The target is a PIN domain-containing protein from unclassified Theionarchaea: MASSSSPVLIDTNFVLSCYRFKIPLDEIHQVVEEKHHIMVPENVLAELRNLHLTGSDREGQTVMLLILEKYPTMPLKGPVDRSLLDYAADHPCIICTNDRILRGALKKMGTRVIMVRAQSHLVLD

The starting binder is a nanobody: QVQLQESGGGLVQAGGSLRLSCAASGSNISDYAMGWYRQAPGKQRELVAVIAWRSYYLADSVKGRFTISRDNAKNTVYLQMDSLRPEDTAVYYCNALHVLDLSKDYWGQGTQVTVSS

Predicted structure:
Amino acid sequence: MASSSSPVLIDTNFVLSCYRFKIPLDEIHQVVEEKHHIMVPENVLAELRNLHLTGSDREGQTVMLLILEKYPTMPLKGPVDRSLLDYAADHPCIICTNDRILRGALKKMGTRVIMVRAQSHLVLD
Amino acid sequence: QVQLQESGGGLVQAGGSLRLSCAASGSNISDYAMGWYRQAPGKQRELVAVIAWRSYYLADSVKGRFTISRDNAKNTVYLQMDSLRPEDTAVYYCNALHVLDLSKDYWGQGTQVTVSS
């Protein structure tokens, strides 16, 4: 079988946490040892764009939307959590999220999760 | 390490214009989201403008009046401020945030802009 690159999908709360705690997105490459590529689901971008945030979260929303433009997108639709669960059920992938409920559901399916730990770094679980 | 030096601030009458400059050294600004923030006395710092890659953002309060741009040859980012209002009075800070390493977050010392009525 030809080798393939594992998609790493980023959700909305993960993006905001990385901005808030100044965590390098490059740490994804350091915690994932296999060949992989970062993708941003289109519904995550839409959700991020439509959040009504204030203060430093508004800043993070604004700055991260610009930064994320460099990454390829994945055409997922509908509610973000459901779409990520549905995608992971059918496709090998890694999901970046700090949402406790989503993370728990993904782990029960055997999908590895990257999250922000201790407000300071990324871990793969 | 990135060092940022703002210039171009000063006192101006309402309706006037100023151009702020932020000269960067120590790294190429193309690797950074370059931003302008402002803080008026007694208020929280707010984002005014940011430019990254080919895209930019301007706060609603300044759209149509302010323009952000950069000159890669001079490693400098600019904020052109037209139709200035007294409520634009603030210290303006340049910020450089590395687009891949968010821990690389650098600030200038600030430049005062005062708009008199």

The site is mostly helical. On the target, Tyr19, Val63, Leu66 and Ile67 offer hydrophobic surface, bordered by the charges of Asp26, Arg58, Glu59, Glu69 and Lys70 and by a loop carrying Lys22, Ile23 and Pro24. The nanobody meets it with CDR2, CDR3 and part of its framework. Residues are numbered sequentially along each chain, not by an antibody scheme.

All structures and binding outcomes here are computed by a prediction model, not measured. Each variant is made from, and compared with, the best design so far, called the parent.

## Variant 1: S55Y and Y56W

In the binder's CDR2, Ser55 hydrogen-bonds to target Glu69, while Tyr56 grazes target Leu66. In the presence of S55Y and Y56W, predicted binding appears greatly diminished. The model cannot place the binder reliably. Added bulk may crowd the helix or cost the hydrogen bond, and the parent stays.

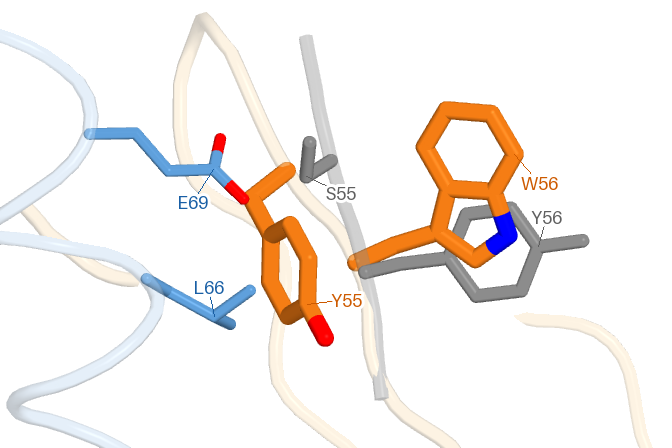
S55Y and Y56W, laid onto the parent's pose near target Leu66 and Glu69, with old side chains gray, new ones orange and target residues blue. In every panel, a dashed line is a polar contact in that particular model; the text counts only contacts that most of the models share.

## Variant 2: A52L and S103N

Binder Ala52, in CDR2, just reaches target Leu66, and Ser103, in CDR3, brushes target Lys22 and Pro24. The A52L/S103N variant is predicted to bind better and becomes the parent.

Binder Leu52 packs against Leu66 and Ile67, Asn103 rests on Lys22, and Leu97 gains contact with target Val63. Fuller packing plausibly outweighs the loss of backbone hydrogen bonds from binder Trp53 to target Leu66 and from binder Leu100 to target Leu25 and Asp26. Neither mutation can be credited alone.

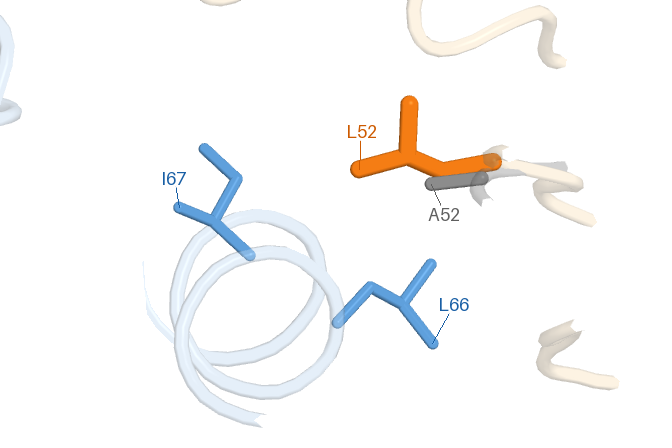
A52L beside target Leu66 and Ile67.

## Variant 3: D101F and L102I

In CDR3, Asp101 skims target Pro24, and Leu102 lies against target Lys22. Per the model, D101F with L102I probably impairs recognition severely. No dependable pose emerges, so the pair is discarded. Losing a charge or moving a side-chain branch next to the backbone could disturb the loop, but the contacts do not settle the cause.

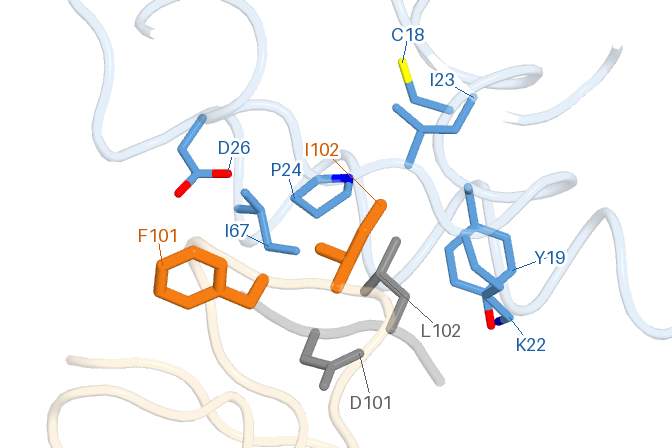
D101F and L102I near target Lys22, Ile23 and Pro24.

## Variant 4: L52F and L97I

Binder Leu52 covers target Leu66 and Ile67, while Leu97, in CDR3, packs against target Tyr19 and Val63. With L52F and L97I, modelled binding appears much weaker. The complex is too uncertain to interpret, and both leucines stay. Since the replacements are also hydrophobic, shape is the likely problem at one or both positions.

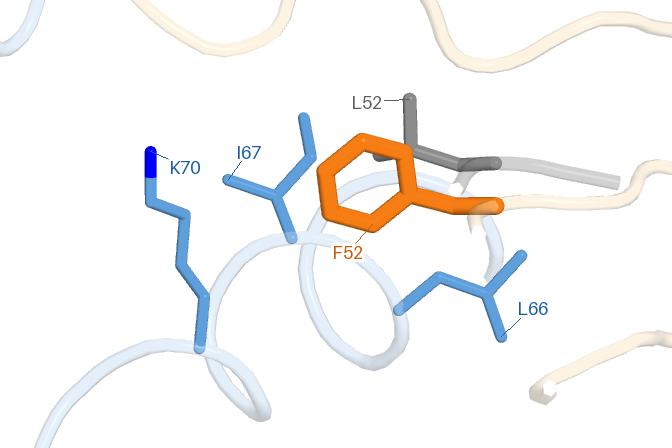
L52F beside target Leu66, Ile67 and Lys70.

## Variant 5: L100Y

Leu100, in CDR3, makes only glancing contact with target Pro24 and Asp26. The L100Y variant binds better in the prediction and is carried forward.

The new Tyr100 packs against Asp26 and hydrogen-bonds to target Lys70. This gain belongs to a single mutation. A broad ring with a polar tip seems better suited than leucine to this charged edge of the site.

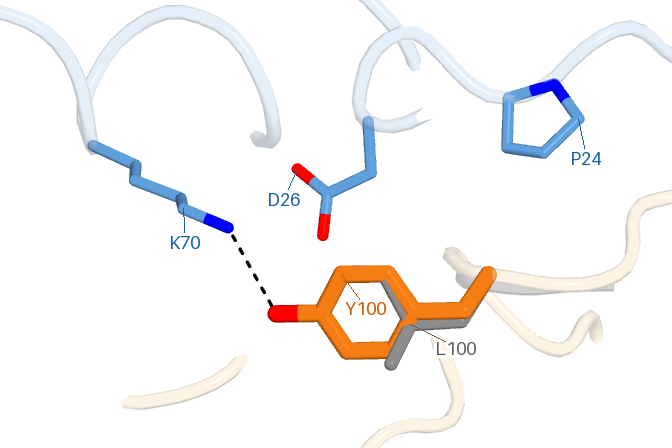
L100Y among target Pro24, Asp26 and Lys70.

## Variant 6: Y100E and L102D

Binder Tyr100 bridges target Asp26 and Lys70, and Leu102 now lies along target Lys22, Ile23 and Pro24. According to the model, Y100E with L102D probably impairs recognition drastically. No credible pose is found, and the parent stands. Although both acids could in principle pair with lysines, they give up packing surface, and Glu100 may be repelled by Asp26.

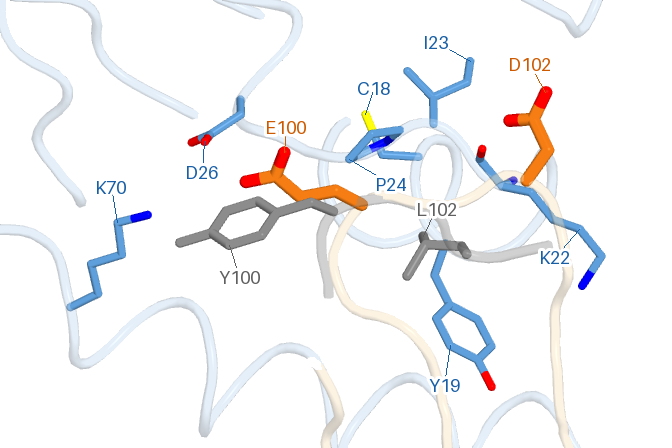
Y100E and L102D, laid onto the parent's pose near target Lys22, Pro24, Asp26 and Lys70.

## Variant 7: S55E and Y56W

Binder Ser55 holds its hydrogen bond to target Glu69, and Tyr56 lightly touches target Leu66. In the presence of S55E and Y56W, predicted binding appears diminished, so neither is kept.

Binder Glu55 presses against Glu69, putting two negative charges together, while Trp56 makes no more of Leu66 than tyrosine does. Trading a hydrogen bond for repulsion is the likelier cause.

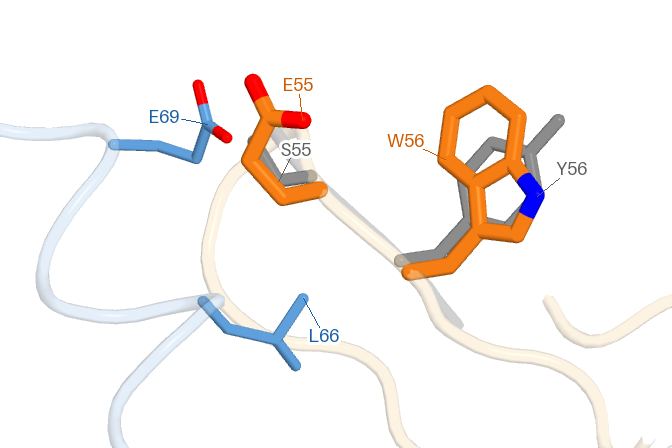
S55E and Y56W beside target Leu66 and Glu69.

## Variant 8: V50Q and Y56V

Val50, in CDR2, packs against target Leu66, which binder Tyr56 only brushes. The V50Q/Y56V variant is predicted to bind far worse and is dropped. Its position on the target is unresolved. A polar glutamine would plausibly be a poor partner for Leu66, though Y56V may also contribute.

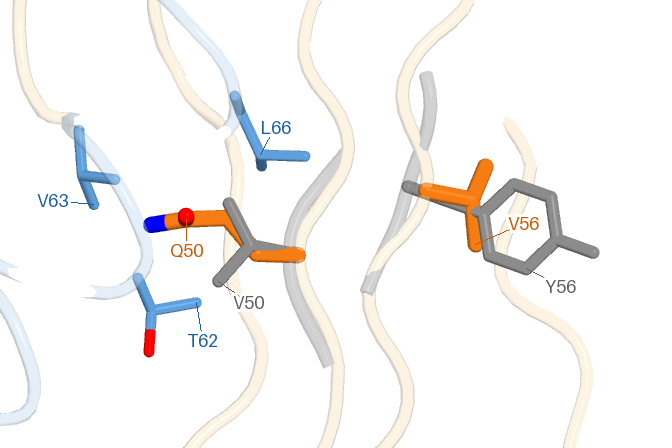
V50Q and Y56V, laid onto the parent's pose near target Thr62, Val63 and Leu66.

## Variant 9: L102Y and N103S

Binder Leu102 rests on the target loop from Lys22 to Pro24, and Asn103 grazes Lys22. Per the model, L102Y with N103S probably impairs recognition, and the parent is retained.

Binder Tyr102 keeps the loop contacts and also reaches target Tyr19, Met64 and Ile67, while Ser103 has no steady partner. The contacts do not readily explain the decline: touching more of the target need not mean fitting it better.

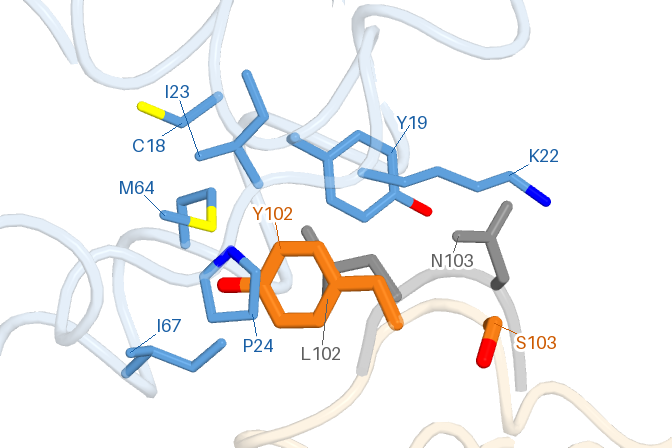
L102Y and N103S near target Tyr19, Lys22, Pro24, Met64 and Ile67.

## Variant 10: S55H and L102E

Binder Ser55 bonds to target Glu69, and Leu102 packs along target Lys22, Ile23 and Pro24. With S55H and L102E, computed binding appears sharply diminished. The model finds no trustworthy arrangement, and the pair is set aside. Histidine may be too large to reproduce serine's bond, and glutamate may suit the loop's nonpolar surface poorly.

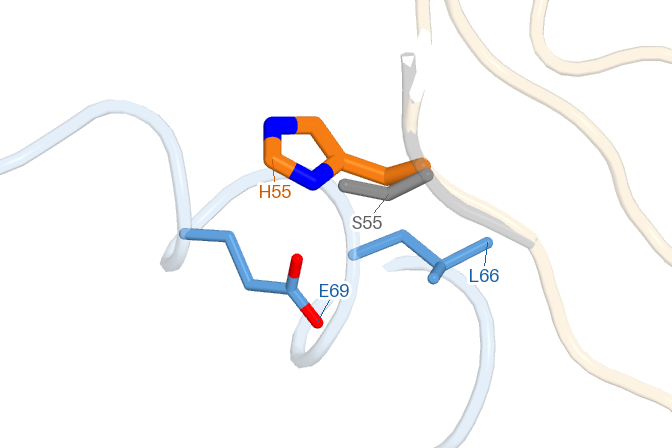
S55H, laid onto the parent's pose near target Leu66 and Glu69.

## Variant 11: S55L

This mutation alone replaces the binder serine that hydrogen-bonds to target Glu69. The S55L variant is expected to bind far worse, so Ser55 stays.

Leu55 still touches Glu69, but its hydrocarbon side chain cannot hydrogen-bond to the carboxylate. Together with the tyrosine, glutamate and histidine variants, this suggests that the position needs a small hydrogen-bond donor.

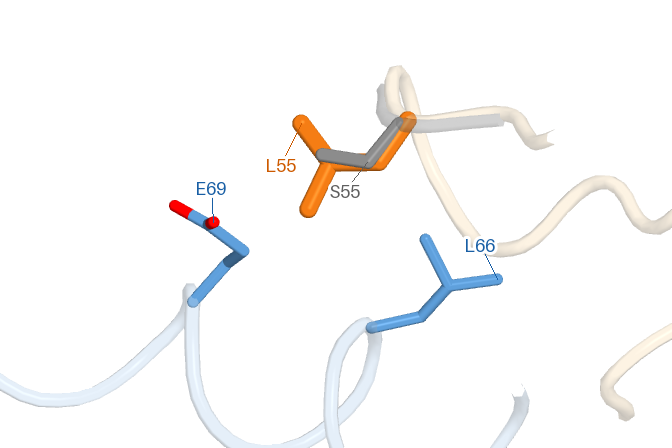
S55L beside target Leu66 and Glu69.

## Variant 12: V99Y and N103R

In CDR3, Val99 packs against target Ile67, and Asn103 sits at the fringe of target Lys22. By the model's estimate, V99Y with N103R probably impairs recognition severely. Without a reliable pose, the variant is discarded. Tyrosine may overfill the space at Ile67, or arginine may be repelled by Lys22.

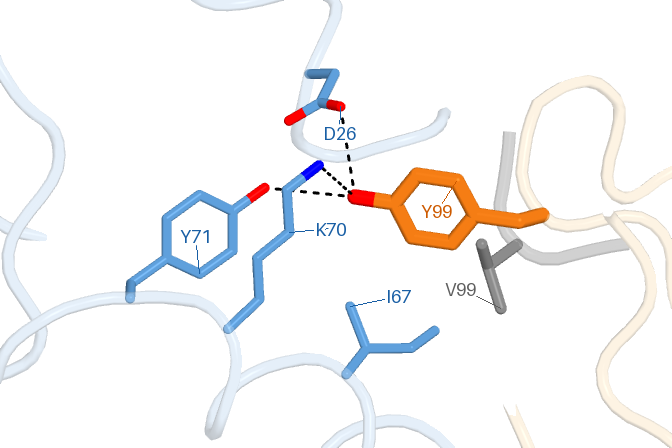
V99Y near target Asp26, Ile67, Lys70 and Tyr71.

## Variant 13: Y100W and D105R

Binder Tyr100 packs on target Asp26 and bonds to Lys70. Asp105, in CDR3, pairs with target Lys22 in the starting design but has no steady contact in the parent. In the presence of Y100W and D105R, predicted binding appears enhanced, and this variant becomes the parent.

Binder Trp100 gives up the hydrogen bond but packs against both Asp26 and Lys70. Arg105 forms a salt bridge with target Glu59 and a hydrogen bond to target Tyr19. Elsewhere, framework Tyr37 gains a hydrogen bond to Glu59, and binder Trp53 settles against target Ile67. Giving an idle position two polar partners plausibly helps, although the mutations are not separated.

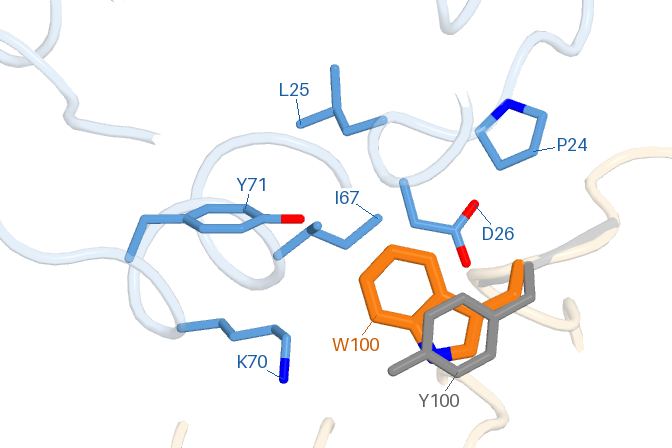
Y100W among target Pro24, Asp26, Ile67 and Lys70.

## Variant 14: Y56T and W100Y

Binder Tyr56 skims target Leu66, and Trp100 lies against target Asp26 and Lys70. The Y56T/W100Y variant shows no clear gain or loss in predicted binding, so the parent stays.

Binder Thr56 remains marginal, and Tyr100 recovers its hydrogen bond to Lys70. Unless the two effects cancel, either ring serves at position 100, which hints that Arg105 supplies much of the preceding gain.

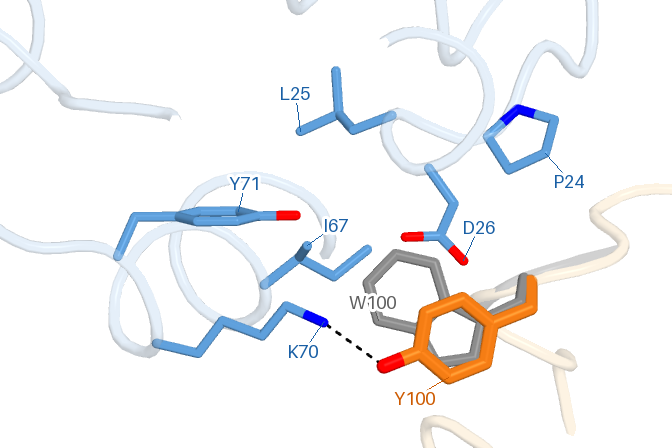
W100Y among target Pro24, Asp26, Ile67 and Lys70.

## Variant 15: Y57N and W100R

Tyr57, in CDR2, hydrogen-bonds to target Arg58 and packs on Thr62, while binder Trp100 spans target Asp26 and Lys70. Per the model, Y57N with W100R probably impairs recognition greatly, and neither is kept.

Binder Asn57 still packs on Thr62 and bonds to its backbone, but loses Arg58. Arg100 merely grazes target Pro24, forming no salt bridge with Asp26, and binder Trp53 loses its packing on Ile67. Removing two aromatic rings likely loosens both CDRs.

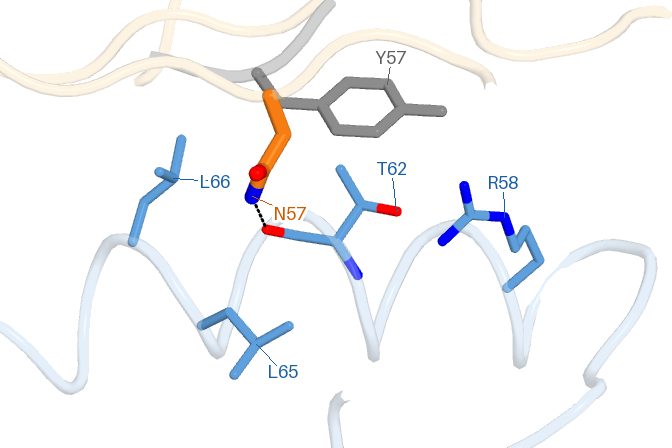
Y57N near target Arg58, Thr62, Leu65 and Leu66.

## Variant 16: W100S and R105I

Binder Trp100 packs against target Asp26 and Lys70, and Arg105 links target Tyr19 and Glu59. With W100S and R105I, modelled binding appears greatly diminished, leaving the parent in place.

Binder Ser100 scarcely reaches Pro24 and Asp26, and Ile105 finds no lasting partner. Binder Tyr37 also loses its bond to Glu59, and Leu97 its packing on Tyr19. Serine is probably too small, and isoleucine cannot replace arginine's polar interactions.

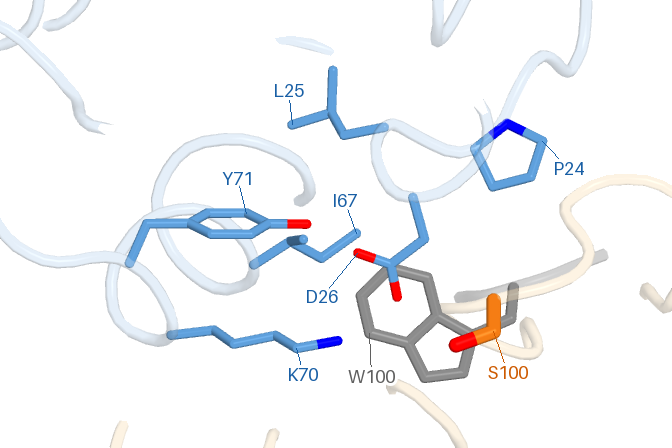
W100S near target Pro24, Asp26 and Lys70.

## Variant 17: L102E and N103E

Binder Leu102 and Asn103 both pack against target Lys22. The L102E/N103E variant is predicted to bind far worse and is dropped.

Neither glutamate holds a steady contact, and the pose shifts. Binder Trp100 leaves target Asp26 and Lys70 for Tyr19, which binder Leu97 no longer packs against. Lys22 seems to serve as a packing surface more than as a charge partner, and a run of acids following binder Asp101 may distort CDR3.

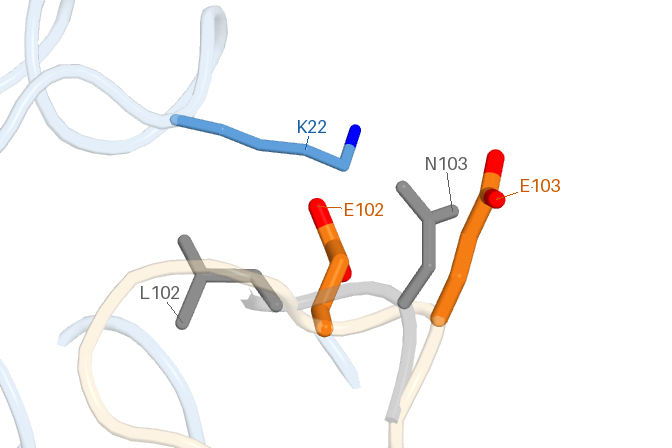
L102E and N103E near target Lys22, with the parent laid onto the new pose.

## The resulting design

The best design is variant 13, which differs from the start by A52L, L100W, S103N and D105R: QVQLQESGGGLVQAGGSLRLSCAASGSNISDYAMGWYRQAPGKQRELVAVILWRSYYLADSVKGRFTISRDNAKNTVYLQMDSLRPEDTAVYYCNALHVWDLNKRYWGQGTQVTVSS

It is predicted to bind far better than the starting nanobody, and its interface is modelled with confidence.

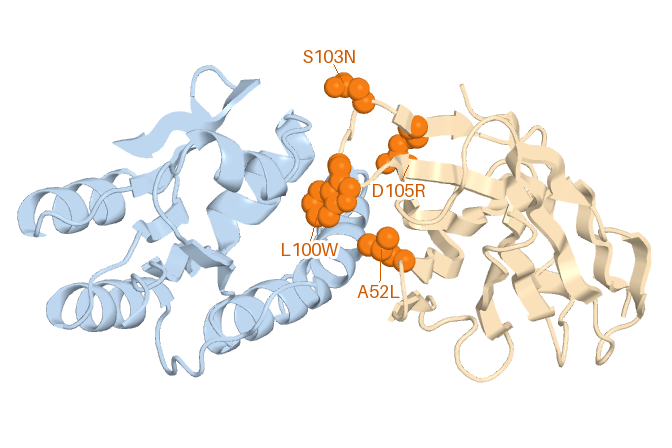
The final complex, with the target pale blue, the binder pale orange and the side chains that differ from the start as orange spheres.

The predictions favor a closely fitted hydrophobic center. Binder Val50, Leu52, Trp53, Leu97 and Val99 cover target Tyr19, Val63, Leu66 and Ile67, with Leu47 and Tyr57 on target Thr62. Leucine suits position 52, whereas variants that enlarge, reshape or add polarity to this cluster beyond that fare poorly, though always with a second mutation present.

Around that center, the predictions favor a small hydrogen-bond donor at binder position 55 for target Glu69, and tyrosine or tryptophan at 100 for target Asp26 and Lys70. They also favor arginine at 105 for target Glu59 and Tyr19, supported by binder Tyr37, and keeping Tyr57 beside target Arg58. Leucine at 102 and asparagine at 103 remain the preferred partners for target Lys22, while position 56 seems to contribute little.

The changes to avoid, by these predictions, are bulky or acidic replacements for Ser55, small or charged residues at 100, and acids at 102 and 103. A nearby opposite charge on the target is not enough to justify giving up a side chain that packs well.